The binder covers a largely helical face of GspS, a type II secretion system pilot lipoprotein from an unclassified Pantoea. Alanines, leucines and other nonpolar residues make up much of this surface, with polar and charged side chains among them. The binder is a 67-residue minibinder. All structures and outcomes here are computed predictions, and none has been tested experimentally.

Target sequence: MKMTNRLRTCVFVFLATALSGCQQHPPAKTLQPQQLNQLSALVAGSNWTRDYCQRSDIPDQQTLMRGALGQAKTRGWNTAQIEPQMLSNAINQRYAALTKDNQTNAQKCAALNVAIAPFLSHMRG

Starting binder: MEEKIEKLIKELKKQGYSEEFIEMLSMILKLKINGKEPSSTLQIMEDIFNFLFGDFSGFDELFEKIL

In silico complex, binder last:
Amino acid sequence: MKMTNRLRTCVFVFLATALSGCQQHPPAKTLQPQQLNQLSALVAGSNWTRDYCQRSDIPDQQTLMRGALGQAKTRGWNTAQIEPQMLSNAINQRYAALTKDNQTNAQKCAALNVAIAPFLSHMRG
Amino acid sequence: MEEKIEKLIKELKKQGYSEEFIEMLSMILKLKINGKEPSSTLQIMEDIFNFLFGDFSGFDELFEKIL
Repeated sequence: MKMTNRLRTCVFVFLATALSGCQQHPPAKTLQPQQLNQLSALVAGSNWTRDYCQRSDIPDQQTLMRGALGQAKTRGWNTAQIEPQMLSNAINQRYAALTKDNQTNAQKCAALNVAIAPFLSHMRG
Repeated sequence: MEEKIEKLIKELKKQGYSEEFIEMLSMILKLKINGKEPSSTLQIMEDIFNFLFGDFSGFDELFEKIL
């Protein structure tokens, strides 16, 4: 039964299609724009959760950047092409976008706490 | 739509996906259902999901069947 072909599925598929265009192991050669997007999202989300969700246990941005880049390296990503300033600028943009988003802080905190938990756990342990 | 998310959760548990994977996917779907347009929070959640779990080749087929 193919009810998933409805219009709402088309919007989700469009985002998933952008992901489907990426190969499982393309980062061995060049930086992919989505890699910067993923790293900056992870660090910005963690920063925002620390600042707005009373998660003082979450470390500073530099520690988060090192943790995120370390995990990226274990996936075979070529992190040498990711300049620290480039990543920092992307983080700041995404942090500002989170702050401006119309969802309530409670909704953002609930979502971000779920999203960052595996990353933070892996960094600690 | 909530019922479809619950059905997806049960199927993912049956296939052996981790609780972290299922919990985050469930949150992303709830955000998409409740939002009228793409949000920065949703985009960030999706980017974090893809970082943590990578491509999920069978997931697109599952979504088409459920959503």

The binder's third helix lies across the target, from D101 at one end to Q38 and R75 at the other, while its second helix meets target A111, V114, A115 and P118. Each mutant is built on the running best and compared with it, beginning with the starting design. Swaps always refer to binder residues.

The first mutant is E20I+S39D+M45R. E20 rests on target P118, loop residue S39 grazes target D101 and Q103, and M45, in the third helix, lies against target A111, L112 and A115. The calculation disfavors it. The binder shifts, I20 stays on P118, and R45 keeps only A111. D39 hydrogen-bonds to Q103 but sits close to the like-charged D101. Both that repulsion and a charge on a nonpolar patch are plausible costs.

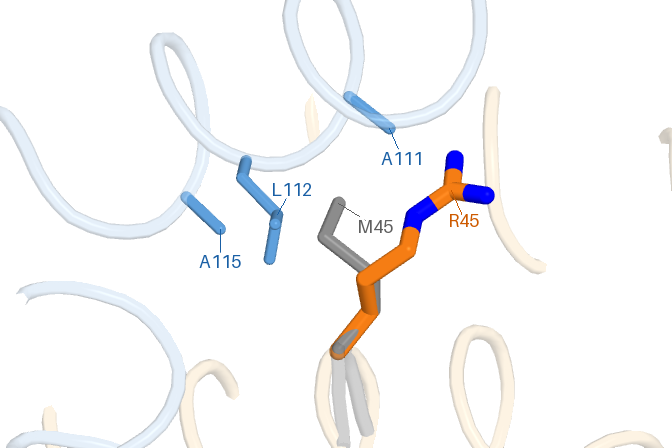
M45R beside target A111, L112 and A115, with the old side chain gray, the new one orange and target residues blue. Only one of the repeated predictions is pictured each time, with dashes for its possible hydrogen bonds; a bond that most other predictions lack is treated as absent in the text.

In K4W+M24I+F53Q, only M24 starts with steady contacts, to target V114 and A115. This mutant is disfavored by the calculation. I24 keeps both partners and W4 and Q53 find none, but the binder moves and its M45 loses target L112. The branched isoleucine may seat the second helix differently, though the other swaps could equally be responsible.

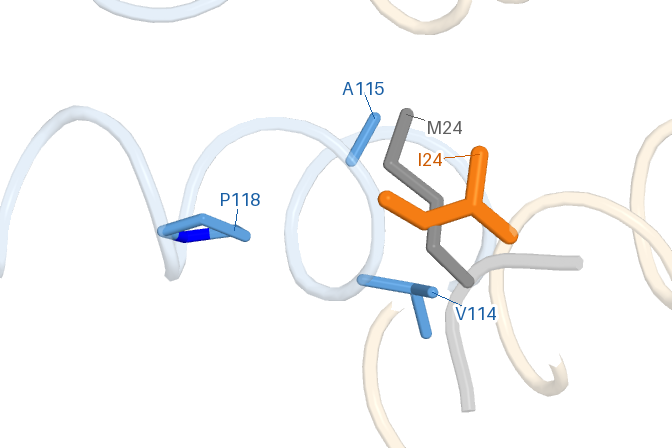
M24I with target V114, A115 and P118.

K32F+T41V+L67I changes two noncontacting residues along with T41, which touches target L98 and hydrogen-bonds to target D101 near the start of the third helix. The calculation is about indifferent. In a shifted pose, V41 meets L98, D101 and K108 of the target, and its backbone bonds to D101. The threonine hydroxyl therefore seems dispensable.

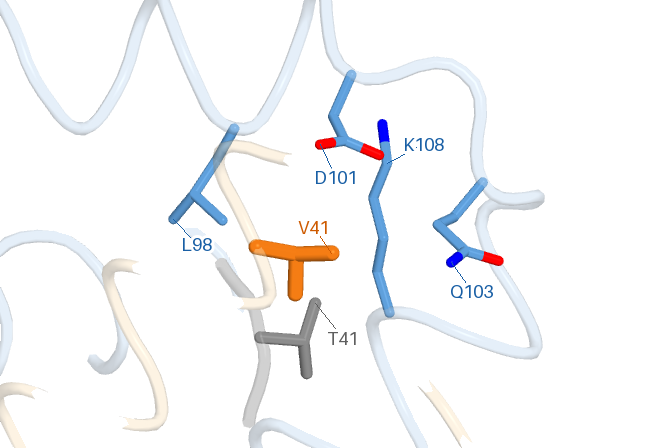
T41V among target L98, D101, Q103 and K108.

Next comes E20D+E23P+F63W. In the second helix, E20 leans on target P118 and E23 on target V114, while F63 makes no lasting contact. The result is essentially a tie. The binder repositions, with D20 still on P118 and P23 only brushing V114, which suggests that neither glutamate is critical.

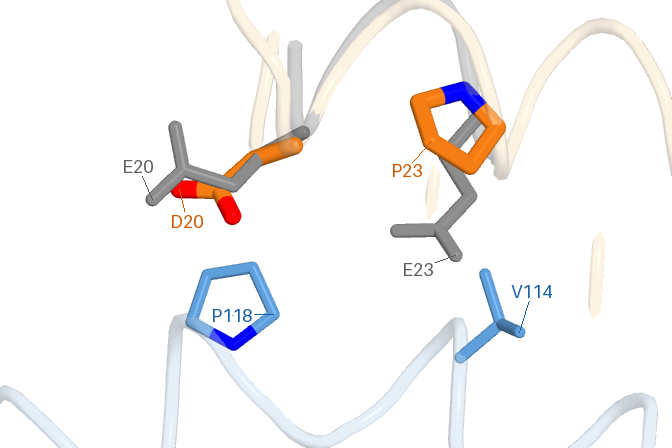
E20D and E23P near target V114 and P118.

S40P+M45L replaces S40, which touches target A97 and D101 and bonds to the latter through its backbone, and M45 on the target's A111, L112 and A115 patch. It is neither favored nor disfavored. P40 keeps both neighbors but, having no amide hydrogen, loses the bond, and L45 misses A115. As the pose adjusts, binder M27 gains target V114 and binder T41 gains target Q103, perhaps compensating.

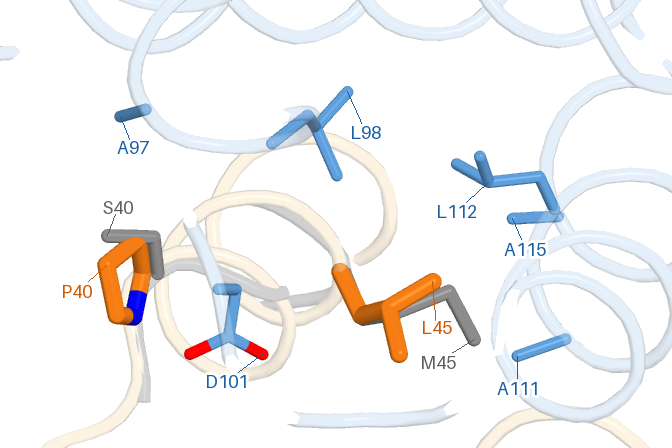
M45L and S40P with target A97, D101, A111, L112 and A115.

T41L+F53Y+I66T again replaces the threonine beside target L98 and D101, plus two residues without steady partners. The calculation favors this mutant, which becomes the running best. The binder resettles, and L41 reaches target L98, Q103, K108, A111 and L112, with a backbone bond to D101. Y53 skims target P118, and T66 stays clear. Leucine plausibly fills space that threonine and valine leave open, although its effect cannot be separated from those of the other swaps.

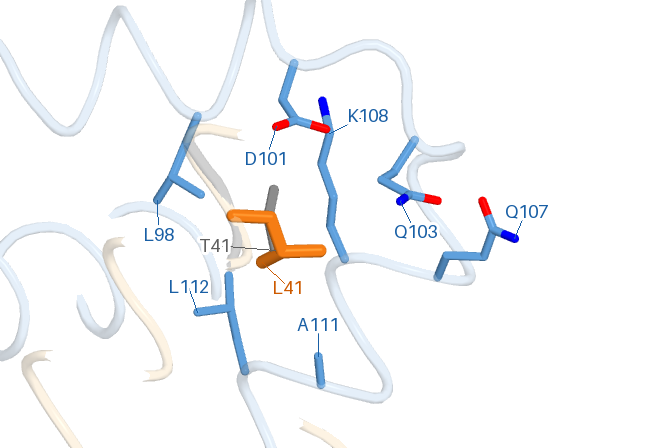
T41L amid target L98, D101, Q103, K108, A111 and L112.

L41Y+I44M+F51W alters three third-helix residues: L41 in the site just described, I44 against target A41, R94 and L98, and F51 among target Q38, L39, L42, Q71, R75 and W77. It is strongly disfavored by the calculation. M44 retains the old partners, but Y41 loses L112 and W51 loses L39. Binder E23 and M24 also give up target V114 and A115, respectively. The larger rings may be too bulky to seat well.

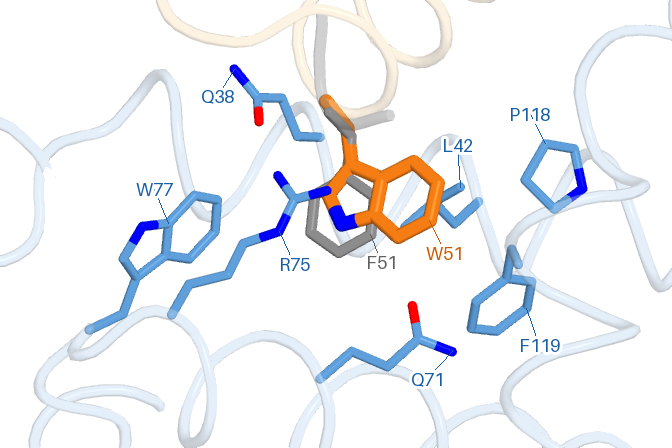
F51W with target Q38, L42, Q71, R75 and W77.

With E37L+Y53F, the residues replaced make only glancing contacts, loop residue E37 with target N102 and Y53 with target P118. The calculation sees little difference. Neither new side chain holds a contact, while binder S39 gains a hydrogen bond to target D101. In this combination, losing the tyrosine hydroxyl has no visible net cost.

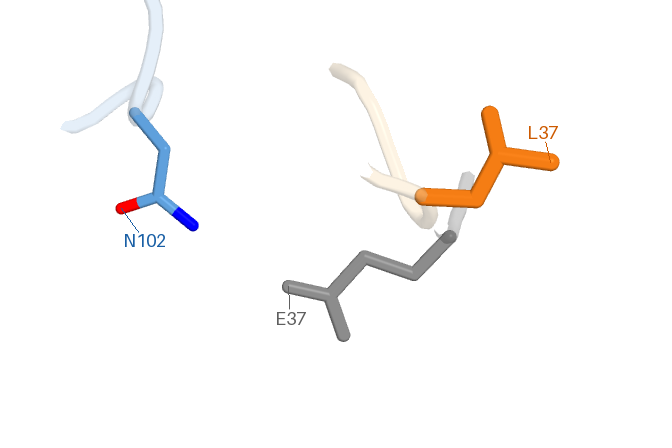
E37L near target N102.

Q43L+L52I sits in the third helix, where Q43 grazes target R94 and L52 rests on target P118. This pair is favored by the calculation and is carried into the new running best. L43 and I52 have the same partners as their predecessors, so the contacts do not explain the gain. Isoleucine may fit the proline ring better, or leucine may stabilize the helix.

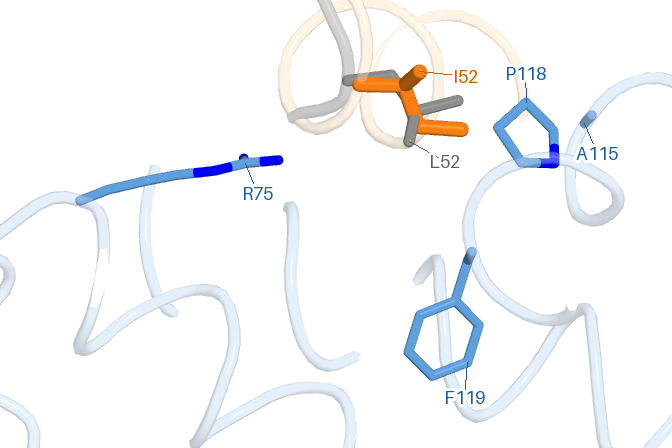
L52I with target R75, A115, P118 and F119.

M24L+S40P takes out the methionine on target V114 and A115 and the serine beside target A97 and D101. The calculation disfavors the pair. Those neighbors all remain, but the backbone bond to D101 disappears and binder N50 leaves target Q38. The missing bond may matter more here than it did in the starting design.

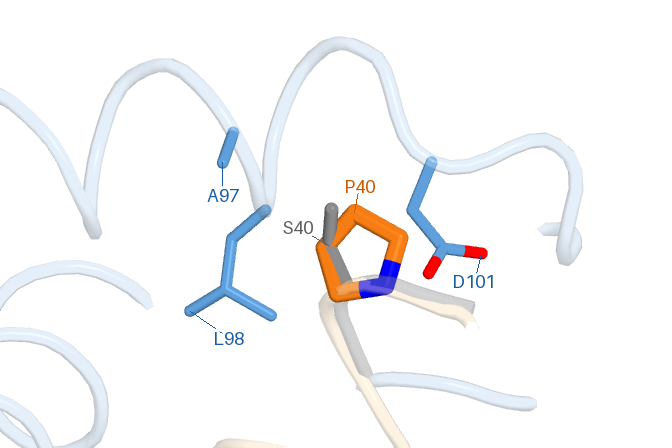
S40P beside target A97, L98 and D101.

In M27I+M45L+Y53F, M27 of the second helix spans target A110, A111 and V114, M45 covers target A111, L112 and A115, and Y53 brushes target P118. The outcome is heavily disfavored. I27 loses A110, L45 holds only A111, and F53 has no steady partner. Binder M24, L41 and N50 shed contacts too. Shorter, branched side chains probably cover this alanine-rich surface less well than methionine.

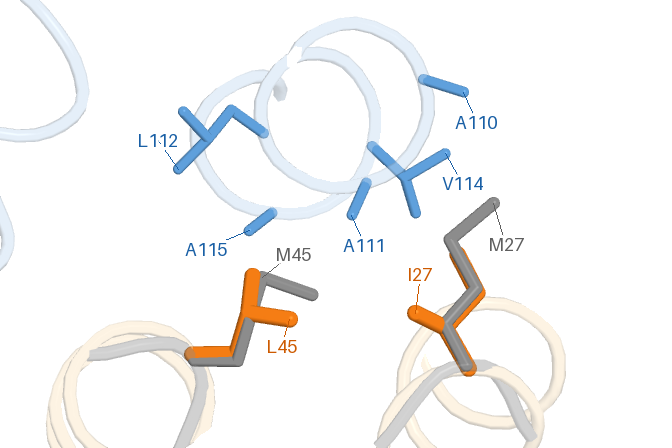
M27I and M45L against target A110, A111, L112, V114 and A115.

L8V+N34A involves first-helix and second-helix residues that have no regular contact with the target. It is disfavored by the calculation. The new residues make none either, yet binder M45 loses target L112. An indirect effect through the binder's own packing is possible.

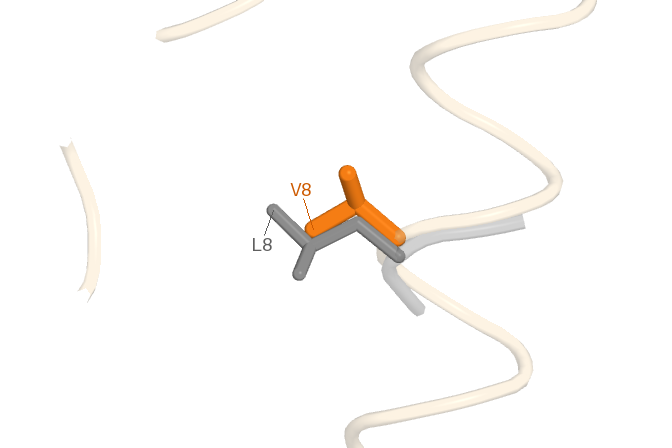
L8V, with no target residue close enough to draw.

S40P+Y53F combines a swap at the serine bonded to target D101 with one at the tyrosine skimming target P118. The calculation disfavors it by a wide margin. The bond and the light contact both vanish, binder L41 loses target Q103, and binder N50 loses target Q38. Each swap has appeared in a neutral mutant, so their cost seems to depend on the surrounding sequence.

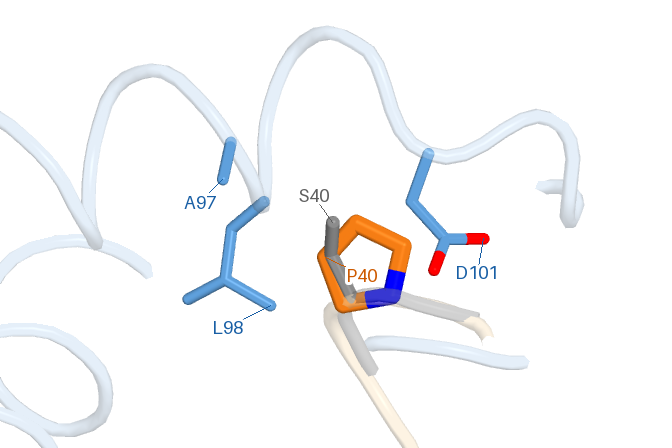
S40P with target A97, L98 and D101.

M27I+S57V changes the methionine over target A110, A111 and V114 and a noncontacting serine in the fourth helix. This mutant is disfavored. I27 again misses A110, V57 touches nothing steadily, and binder N50 slips off target Q38. Reach at position 27 is a likely factor, though valine is also a poor helix former.

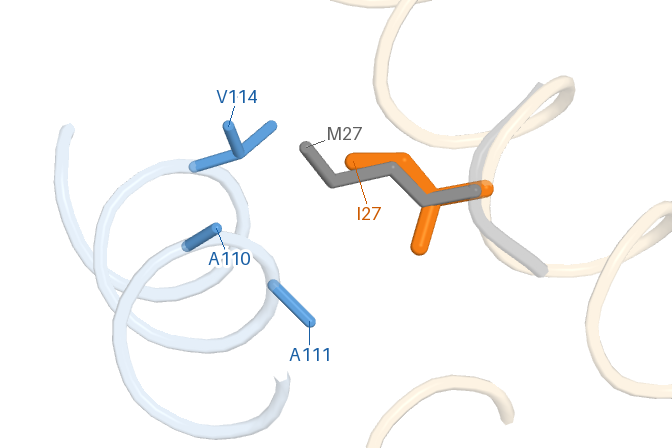
M27I beside target A110, A111 and V114.

S39V+I52L replaces the loop serine grazing target D101 and restores the original leucine in place of I52, on target P118. The calculation disfavors it. V39 lightly meets target D101 and Q103, L52 keeps P118, and binder S40 loses its packing with D101. This fits a preference for isoleucine at 52, but the loop swap could also account for it.

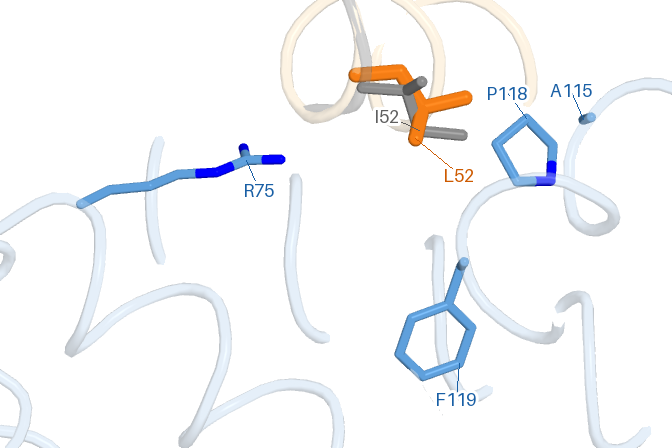
I52L with target R75, A115, P118 and F119.

In I33V+Y53F, I33 of the second helix has no steady target partner and Y53 just reaches target P118. The pair is strongly disfavored by the calculation. V33 stays clear, F53 grazes target R75, and binder M27 loses target A110 and V114. Y53F recurs in large losses on this running best, hinting that the hydroxyl matters here, though the contacts do not show why.

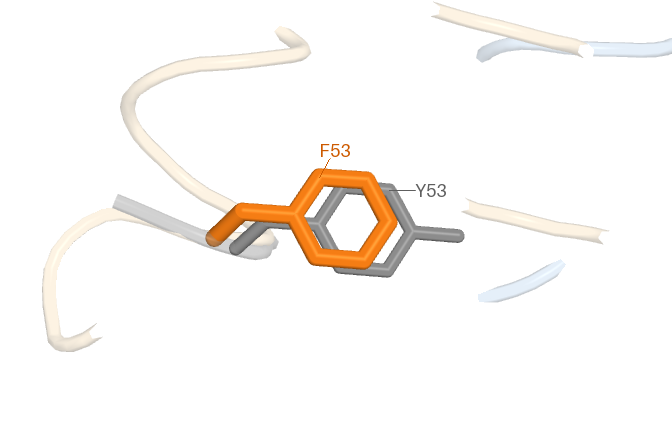
Y53F, with the old binder laid onto the new pose and no target residue close enough to draw.

I44A+S57V+L67Q swaps I44, nestled against target A41, R94 and L98, and two residues away from the interface. The calculation disfavors it sharply. Alanine hardly reaches those partners, binder L41 loses target L98, and binder M45 loses target L112. A gap in the middle of the interface is the likeliest cause.

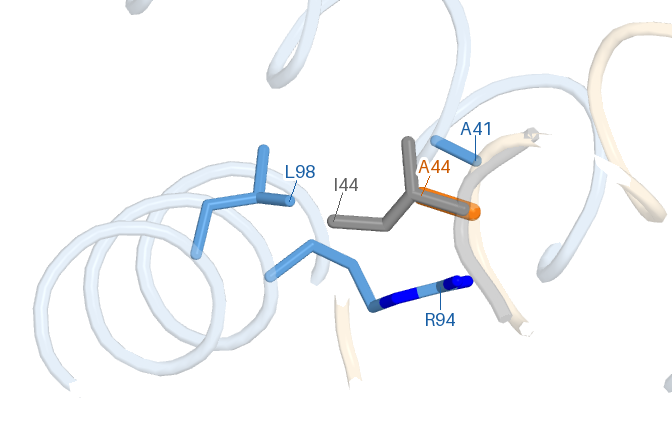
I44A with target A41, R94 and L98, the old binder laid onto the new pose.

E19D+S40P+M45L adds a swap at noncontacting E19 to those at S40, bonded to target D101, and M45, on target A111, L112 and A115. It is disfavored by the calculation. P40 drops the bond, although binder S39 forms one to D101, and L45 keeps only A111. Binder M27 and L41 also lose contacts. S40P+M45L was neutral earlier, so the pose may now accommodate it less well, or D19 may carry a cost.

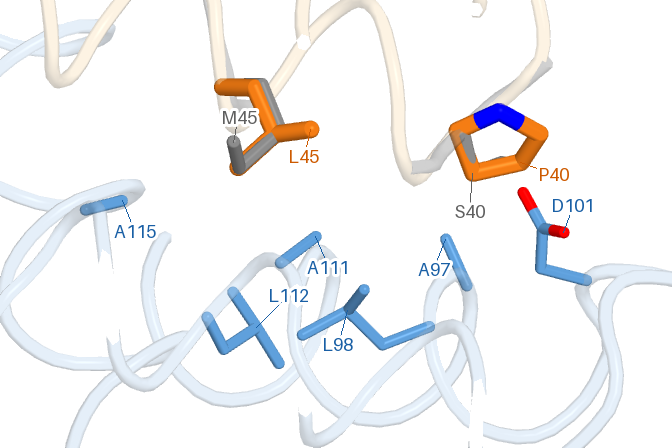
S40P and M45L with target A97, D101, A111, L112 and A115.

M24L+L31M exchanges residue types within the second helix, where M24 lies on target V114 and A115 and L31 on target Q103. The calculation disfavors the exchange. L24 keeps its partners, while M31 only brushes Q103. That looser contact may contribute, as may a poorer fit of branched side chains at 24.

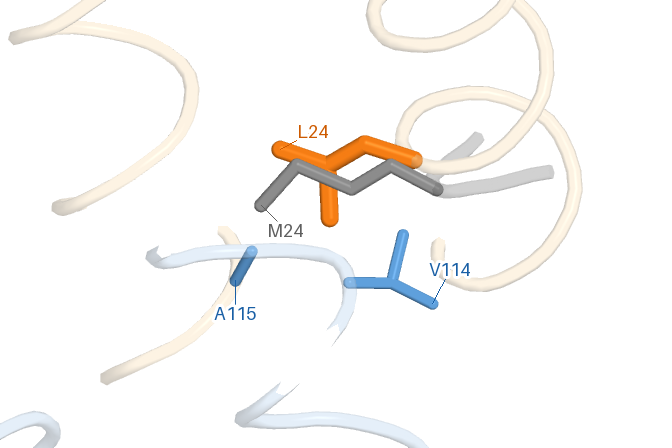
M24L beside target V114 and A115.

The best design overall carries T41L+Q43L+L52I+F53Y+I66T. The calculation favors it strongly over the start, and its interface is predicted with confidence.

Final binder: MEEKIEKLIKELKKQGYSEEFIEMLSMILKLKINGKEPSSLLLIMEDIFNFIYGDFSGFDELFEKTL

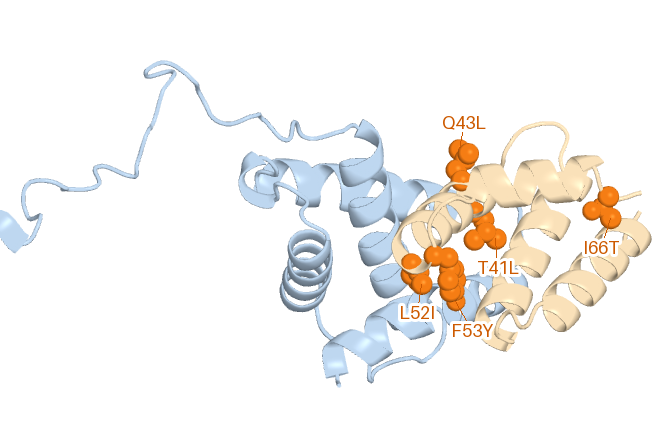
The final complex, with the target pale blue, the binder pale orange and side chains that differ from the start as orange spheres.

Against this target, the predictions favor a third helix with closely fitting nonpolar side chains: leucine at 41 between target L98 and L112, isoleucine at 44 against target A41 and L98, phenylalanine at 51 beside target L39 and W77, and isoleucine at 52 on target P118. Methionines at binder positions 24, 27 and 45 appear to suit the target surface from A110 to A115. Binder I48, on target A41, L42 and A115, and the salt bridge from binder D47 to target R94 persist but were never varied. The predictions also lean toward keeping the binder's S40 backbone bond to target D101, along with L43 and Y53, whose roles are unclear.

They argue against an acid beside target D101, a charge at binder position 45, larger rings at 41 and 51, and a small residue at 44. Because every mutant combines swaps, each of these preferences remains an inference.